User: What is the target, and where does the binder sit on it?

Advisor: The target is the molecular chaperone DnaJ from Gammaproteobacteria, possibly just one domain of it. The site is mostly helical, with a short connecting loop, and has a hydrophobic patch beside a stretch of polar and charged residues.

User: The binder is a nanobody of 125 residues, numbered sequentially along the chain rather than by an antibody scheme.

Target: MTQAQQAACELLEISPEQLDRQTLTQAYRRKMADFHPDQYQQLPPAVRQLIEQRAQQLNQARNCLEEFLESA

Starting design: QVQLQESGGGLVQAGGSLRLSCAASGRTDSIYTTGWFRKAPGKEREFVAAIIWRLEKIYYADSVKGRFAFSRDNAKNTVYLQMNSLKPEDTAVYYCVAMVRYYDSSGRILTEDYWGQGTQVTVSS

Here is the predicted structure of the unmutated complex.
């Protein structure tokens, strides 16, 4: 497991030993629930931008671990 | 449902300090953001400060940064706004807000905002 793959597990709060397609999907859905920009419309634009960046980081982490699981 | 009780407002001279409190009760586990807004006569309601609980990040409006400090006491479900170096321009009714997330019967996420009654802060020159 690469450093990028370990970082993706940390971001999604998945133990590498427990990583499979089901745990990945569940962790991603759980995390993404907190980072929908529509929940933060009353706050300054910088807050919405941070939320969008976090959502993109979660998308990238999911894609990284999906590729890892496909190659295993 | 969430109920908010604000306190701590009052009259103070410029340069002085006040500490606002906002105690939350009810379904507080659904709160994802807690914050402070203010409304002065003739102006639109203005963001002051907020915490995004899942990020553990506190944001301030530029006009109050360095003078106001947001803090929390999670055991009491209470947030505070320490307001220092107060200016006449800070005169407003200050509102606490709790932004709540819940799921409807079809599993979709819905949001709802709960506002306190407001507490008057008046800064005299």
């Amino acid at each position: 497991m690469t450093q990028a793959q370990q970082a993706a597990c940390e971001l999604l709060e998945i133990s590498p030993e427990q990583l499979d397609r089901q745990t990945l999907t569940q962790a991603y859905r759980r995390k993404m629930a907190d980072f929908h920009p529509d929940q933060y419309q009353q706050l300054p634009p910088a807050v919405r931008q941070l939320i969008e960046q976090r959502a993109q980081q979660l998308n990238q982490a999911r894609n990284c671990l999906e590729e890892f699981l496909e190659s295993a | 449902q969430v109920q908010l009780q604000e306190s701590g407002g009052g009259l103070v001279q410029a340069g002085g300090s006040l500490r606002l409190s906002c105690a939350a009760s009810g379904r507080t586990d659904s709160i994802y953001t807690t914050g402070w807004f203010r409304k002065a006569p003739g102006k639109e309601r203005e963001f002051v400060a907020a915490i995004i609980w899942r990020l553990e990040k506190i944001y301030y409006a530029d006009s109050v940064k360095g003078r106001f400090a947001f803090s929390r006491d999670n055991a009491k479900n209470t947030v505070y706004l320490q307001m220092n170096s107060l200016k006449p321009e800070d005169t407003a009714v200050y509102y606490c807000v709790a932004m709540v997330r819940y799921y409807d019967s079809s599993g979709r996420i819905l949001t709802e905002d709960y506002w306190g009654q407001g507490t008057q802060v008046t800064v005299s020159s």

How do they meet?

Advisor: Every structure and every effect on binding here is computed, not measured. The binder's CDR2 residues Ile52, Leu55 and Tyr59 cover the target's Phe35, Tyr40, Val47, Leu50 and Ile51, while framework Phe37 and Phe47 lie against its Leu43. The binder's Arg54 and Arg101 both form salt bridges with the target's Asp34. Each variant is compared with the template, the best design so far, which is initially the starting design.

User: What does V100T/Y103W do in CDR3?

Advisor: Predicted affinity is essentially unchanged, so the template stays. Binder position 100 has no steady target contact as valine or threonine, and either ring at 103 only grazes the target's Ala33. Both probably lie too far out in this pose to matter.

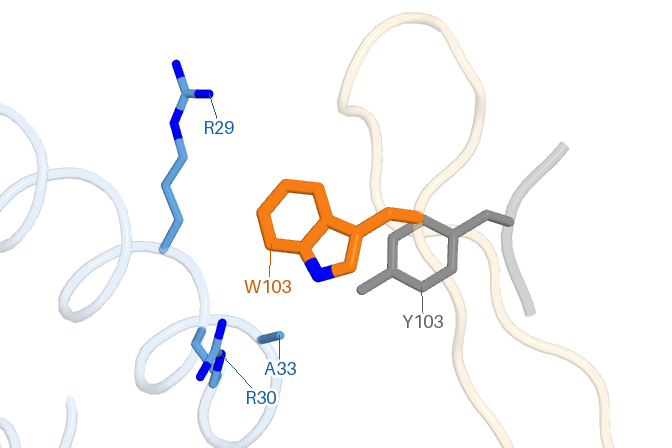
Y103W near the target's Arg29, Arg30 and Ala33, with the old side chain gray, the new one orange and target residues blue. In every panel, a dashed line is a polar contact in that particular model; some don't hold up in repeat predictions, and the text doesn't count them.

User: And I52Y, in CDR2?

Advisor: It scores far below the template. The binder's Ile52 nestles among the target's Tyr40, Val47 and Ile51, whereas the tyrosine variant cannot be placed with confidence. A large ring with a hydroxyl may not fit a space that suits a compact aliphatic side chain.

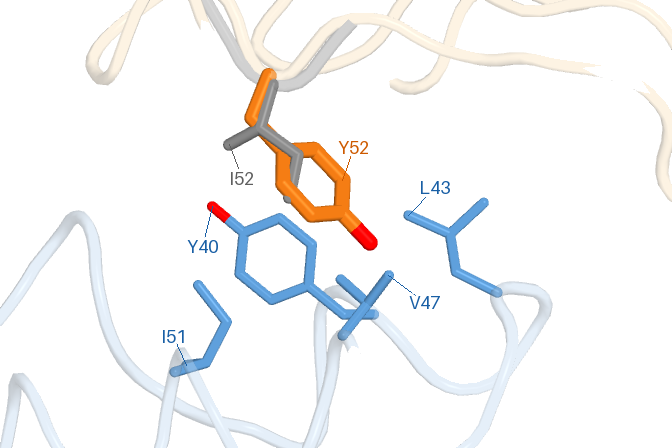
I52Y laid onto the template's pose, with the target's Tyr40, Leu43, Val47 and Ile51.

User: What about R54Y?

Advisor: Predicted affinity falls. The binder's Arg54 pairs with the target's Asp34, although it also sits near the like-charged Lys31. With tyrosine there is no reliable pose, so the contacts cannot say whether the lost charge or the rigid ring is responsible.

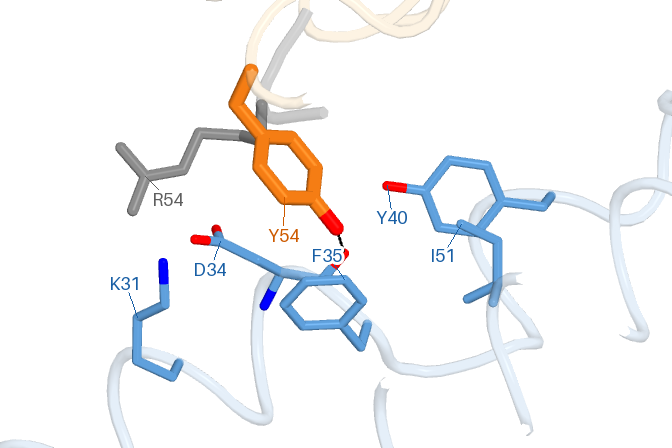
R54Y beside the target's Lys31, Asp34, Phe35, Tyr40 and Ile51.

User: How does L55W/R101L fare?

Advisor: It is a much poorer predicted binder. In the template, Leu55 rests on the target's Phe35, Leu50 and Arg54, and Arg101 bonds to its Asp34 and Gln39. The variant's position on the target is uncertain. Tryptophan could crowd the hydrophobic patch and leucine cannot make those polar bonds, but the two effects are not separable.

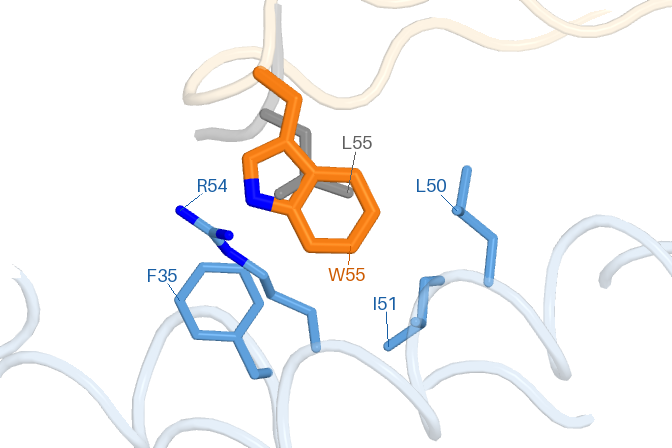
L55W with the target's Phe35, Leu50, Ile51 and Arg54.

User: What happens with I52F/L55Y?

Advisor: Predicted affinity falls steeply, and no dependable pose emerges. Two aliphatic binder residues that cover the target's hydrophobic patch become aromatic together. As with I52Y, excess bulk is a plausible cause, though neither edit can be singled out.

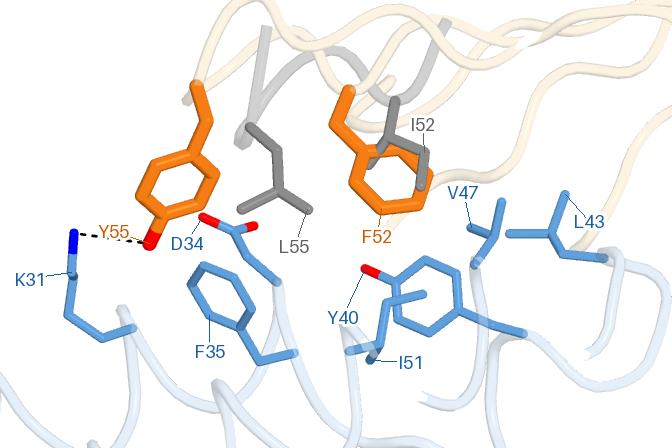
I52F/L55Y among the target's Lys31, Asp34, Phe35, Tyr40, Leu43, Val47 and Ile51.

User: And R54Q?

Advisor: It scores level with the template, which keeps its place. The binder's Gln54 gives up the salt bridge but lies against the target's Asp34 and Phe35, and Leu55 gains contact with the target's Ile51. Relief from the nearby Lys31 charge may offset the loss. Since glutamine is tolerated, tyrosine's problem here is more likely shape than missing charge.

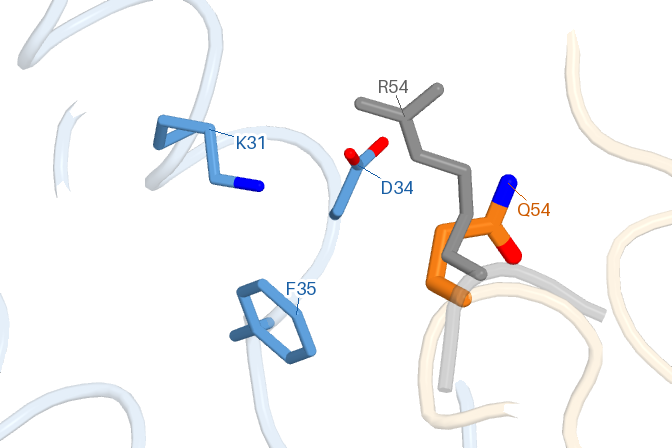
R54Q next to the target's Lys31, Asp34 and Phe35.

User: What does I52K/Y103F give?

Advisor: A far poorer predicted binder, with no trustworthy pose. Lysine brings a charge to where Ile52 meets the target's Tyr40, Val47 and Ile51, and burying charge is usually costly. The binder's Tyr103 hardly reaches the target, so I52K is the likelier cause, although it is not tested alone.

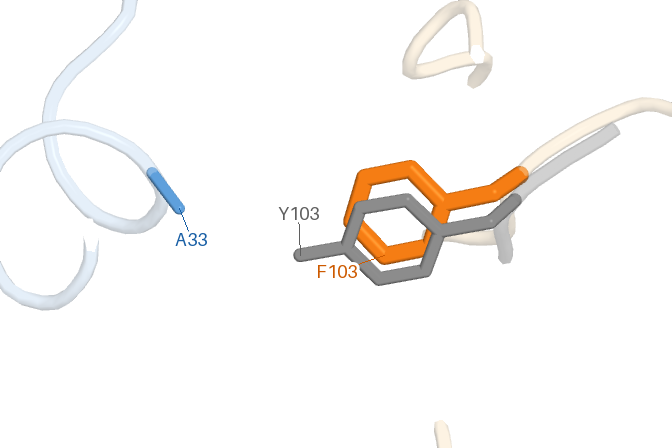
Y103F laid onto the template's pose, near the target's Ala33.

User: How about M99I, in CDR3?

Advisor: Predicted affinity falls sharply. The binder's Met99 leans on the target's Leu43, and with isoleucine the complex is no longer modelled confidently. Both residues are hydrophobic, so shape may decide it: methionine is long and flexible, while isoleucine branches next to the backbone.

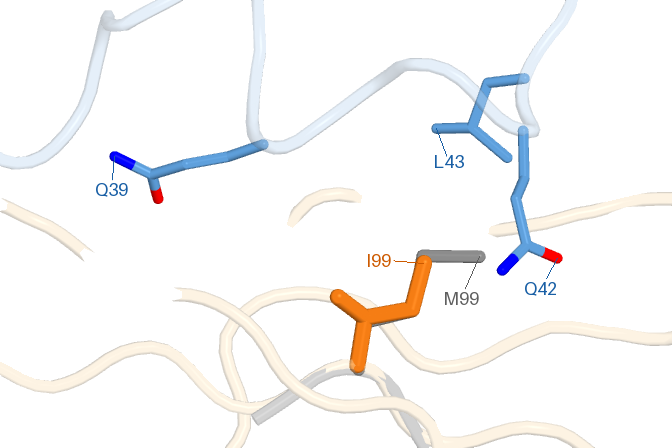
M99I laid onto the template's pose, with the target's Gln39, Gln42 and Leu43.

User: What about Y32R/R101S, in CDR1 and CDR3?

Advisor: Predicted affinity rises greatly, and this variant becomes the template. The binder's Tyr32 lay against the target's Gln39 and Tyr40, bonding to the Gln39 backbone. Arg32 instead forms a salt bridge with Asp34 and a hydrogen bond to the Ala33 backbone. Ser101 gives up Arg101's salt bridge, keeps the hydrogen bond to Gln39 and also bonds to the Ala33 backbone.

The binder's Tyr103 now settles on the target's Arg29 and Met32, while Tyr59 leaves Leu50 and Ile109 leaves Ala33. In effect, an arginine reaches Asp34 from CDR1 instead of CDR3, which may let CDR3 sit closer. The gain belongs to the pair of edits.

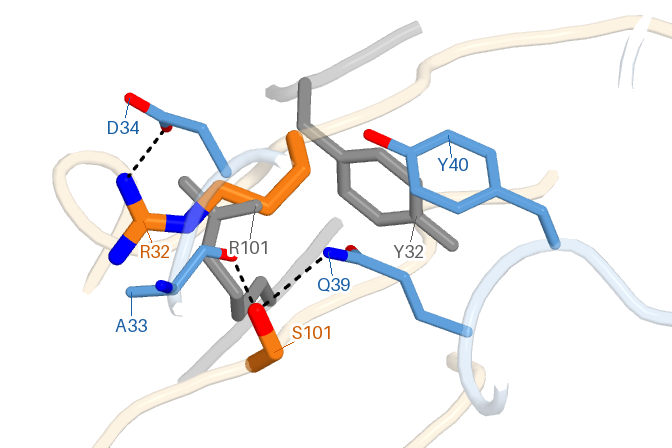
Y32R/R101S with the target's Ala33, Asp34, Gln39 and Tyr40.

User: What does E56D/S101R do on that template?

Advisor: It scores far below it. Binder position 56 has no lasting target contact before or after. Arg101 regains its salt bridge with the target's Asp34, but the binder's Arg32 loses its bond to the Ala33 backbone and its packing on Ala33 and Gln39. The two arginines may compete for the same space, though a contribution from E56D cannot be excluded.

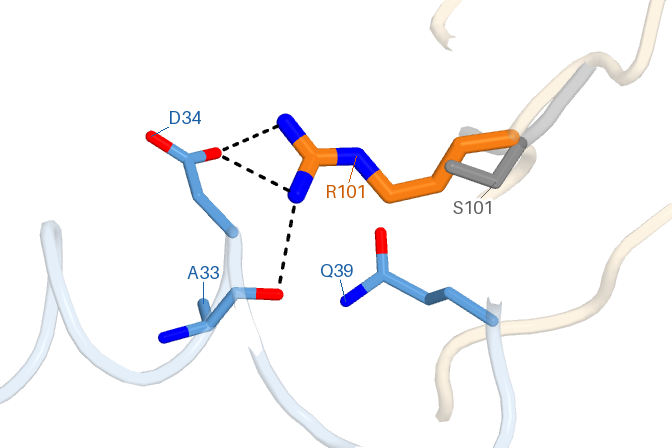
S101R with the template laid onto the new pose, beside the target's Ala33, Asp34 and Gln39.

User: And Y59M/I109T?

Advisor: This is a poorer predicted binder. Met59 touches the target's Val47 as Tyr59 does, while position 109 moves from the target's His36 as isoleucine to Gln39 as threonine. The binder's Arg32 also loses its hold on Ala33. The smaller side chains may let the interface shift, but their shares are unknown.

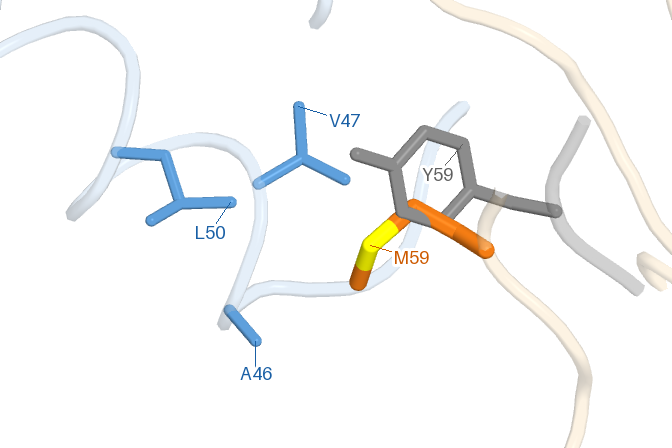
Y59M near the target's Ala46, Val47 and Leu50.

User: What is the effect of D113L?

Advisor: Predicted affinity falls. The binder's Asp113 accepts a hydrogen bond from the target's Gln42, whereas leucine can only rest against it. Farther off, the binder's Tyr103 trades contact with Met32 for a bond to the Arg29 backbone. The Gln42 amide seems to favor a polar partner.

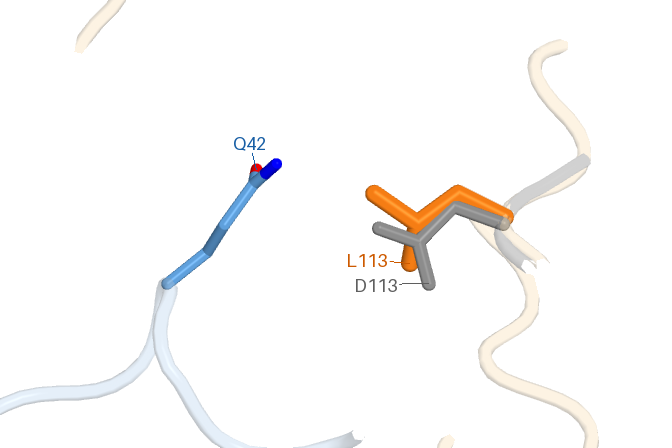
D113L beside the target's Gln42.

User: How does R32L/R54F come out?

Advisor: Far below the template, and without a credible pose. The edits remove both binder arginines that pair with the target's Asp34, and leucine cannot replace Arg32's bond to the Ala33 backbone. An acidic residue left facing hydrophobic groups could explain this, as could another ring at 54.

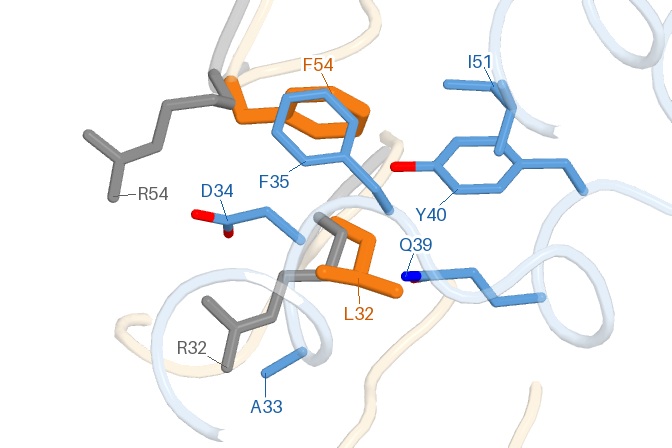
R32L/R54F laid onto the template's pose, with the target's Ala33, Asp34, Phe35, Gln39, Tyr40 and Ile51.

User: And R32H/D113L?

Advisor: The variant scores below the template. His32 lies on the target's Gln39 and Tyr40, much as the original tyrosine did, without Arg32's bonds to Ala33 and Asp34. The binder's Ser101 loses its hydrogen bonds too, and Leu113 again merely touches the target's Gln42. D113L alone already lowers predicted affinity, so histidine's own cost is unclear.

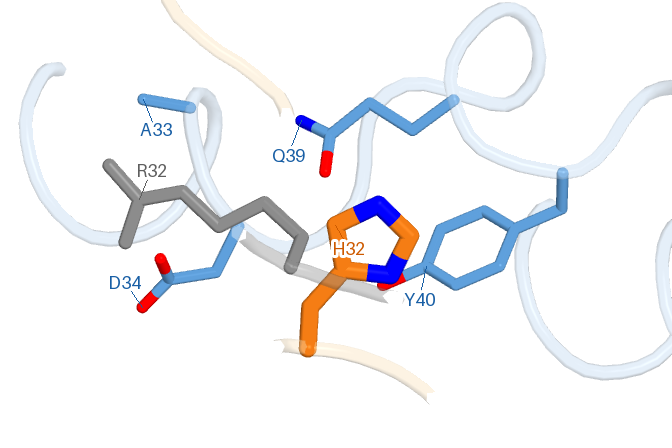
R32H with the target's Ala33, Asp34, Gln39 and Tyr40.

User: What about Y59N?

Advisor: It makes a poorer predicted binder. Asn59 still touches the target's Val47, and no contact is plainly lost, so the contacts do not explain the drop. A small polar amide may simply cover valine less well than a broad ring does.

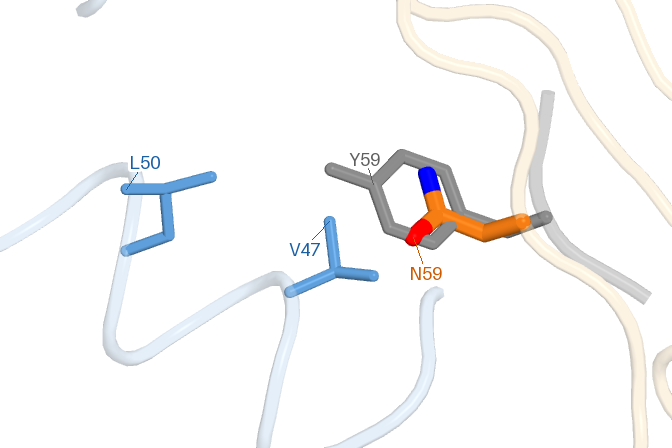
Y59N near the target's Val47 and Leu50.

User: What does T33V do in CDR1?

Advisor: Predicted affinity rises, and the variant becomes the template. The binder's Thr33 only brushes the target's Tyr40 and Leu43, while Val33 packs against both. Swapping a hydroxyl for a methyl keeps the shape and probably suits these hydrophobic neighbors better. The binder's Ile52 and Leu55 also gain contact with Val47 and Leu50 respectively, although Ser101 loses its hydrogen bond to Gln39.

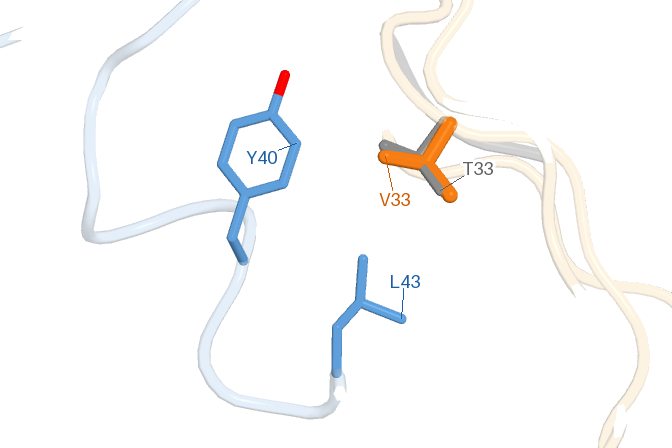
T33V against the target's Tyr40 and Leu43.

User: How does V100T/Y103W fare on this template?

Advisor: Here it scores below the template. Binder position 100 bonds to the target's Gln39 through its backbone with either side chain. Tyr103 spans the target's Arg29, Met32 and Ala33, but Trp103 keeps only Arg29, adding a bond to its backbone. These edits made no difference on the starting design, perhaps because position 103 was then barely engaged.

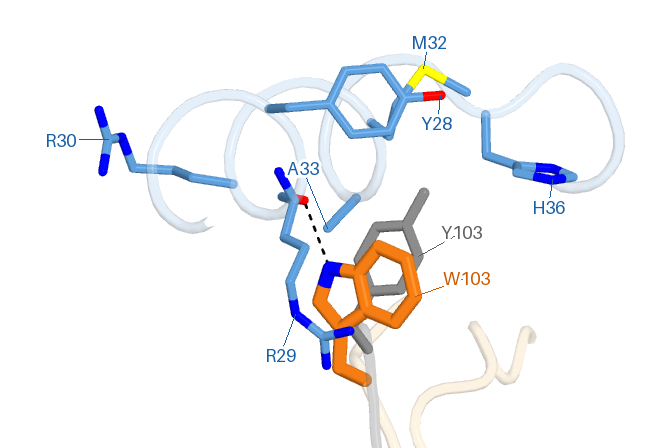
Y103W with the target's Tyr28, Arg29, Arg30, Met32, Ala33 and His36.

User: And Y103W alone?

Advisor: Predicted affinity falls, so this edit is enough to cause a drop without V100T. Trp103 again bonds to the target's Arg29 backbone and leaves Met32 and Ala33. The new hydrogen bond apparently does not repay the packing that tyrosine provides.

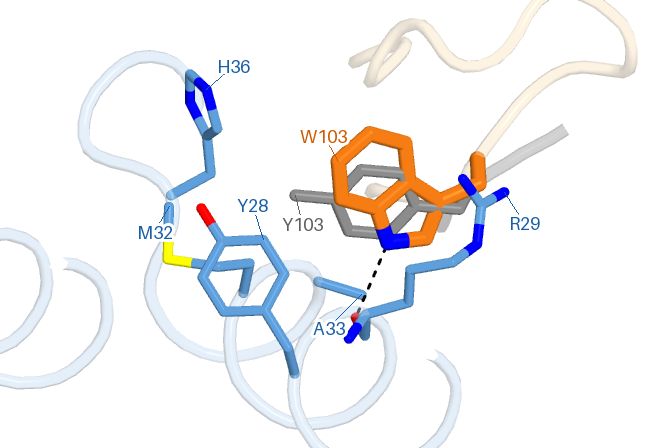
Y103W beside the target's Tyr28, Arg29, Met32, Ala33 and His36.

User: Which design is best overall?

Advisor: The one carrying Y32R/T33V/R101S. It is a far better predicted binder than the starting design, and its interface is modelled with confidence.

Final design: QVQLQESGGGLVQAGGSLRLSCAASGRTDSIRVTGWFRKAPGKEREFVAAIIWRLEKIYYADSVKGRFAFSRDNAKNTVYLQMNSLKPEDTAVYYCVAMVSYYDSSGRILTEDYWGQGTQVTVSS

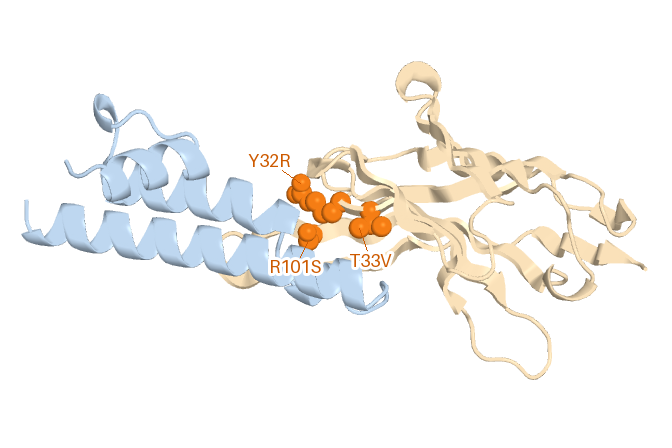
The whole final complex, with the target pale blue, the binder pale orange and the side chains that differ from the start as orange spheres.

User: What does this target want from a binder?

Advisor: On the target's hydrophobic patch, from Phe35 and Tyr40 to Leu43, Val47 and Leu50, the predictions favor nonpolar side chains of the right size. That means the binder's Val33, Ile52, Leu55 and flexible Met99, with Tyr59 over Val47. Framework Phe37 and Phe47 also touch the target but are never varied.

On the polar side, they favor Arg32 paired with a small Ser101, which together engage the target's Asp34 and Ala33 backbone. Binder position 54 suits a flexible polar residue: arginine, or glutamine on the starting design. Asp113 supplies a hydrogen bond partner for the target's Gln42, and Tyr103 covers its Arg29, Met32 and Ala33.

The predictions argue against tyrosine at binder position 52 or 54, isoleucine at 99, asparagine at 59, leucine at 113, and tryptophan at 103 once that position is engaged. With less certainty, because the evidence comes from combined edits, they also disfavor charge at 52, rings at 55, and an arginine at 101 alongside Arg32.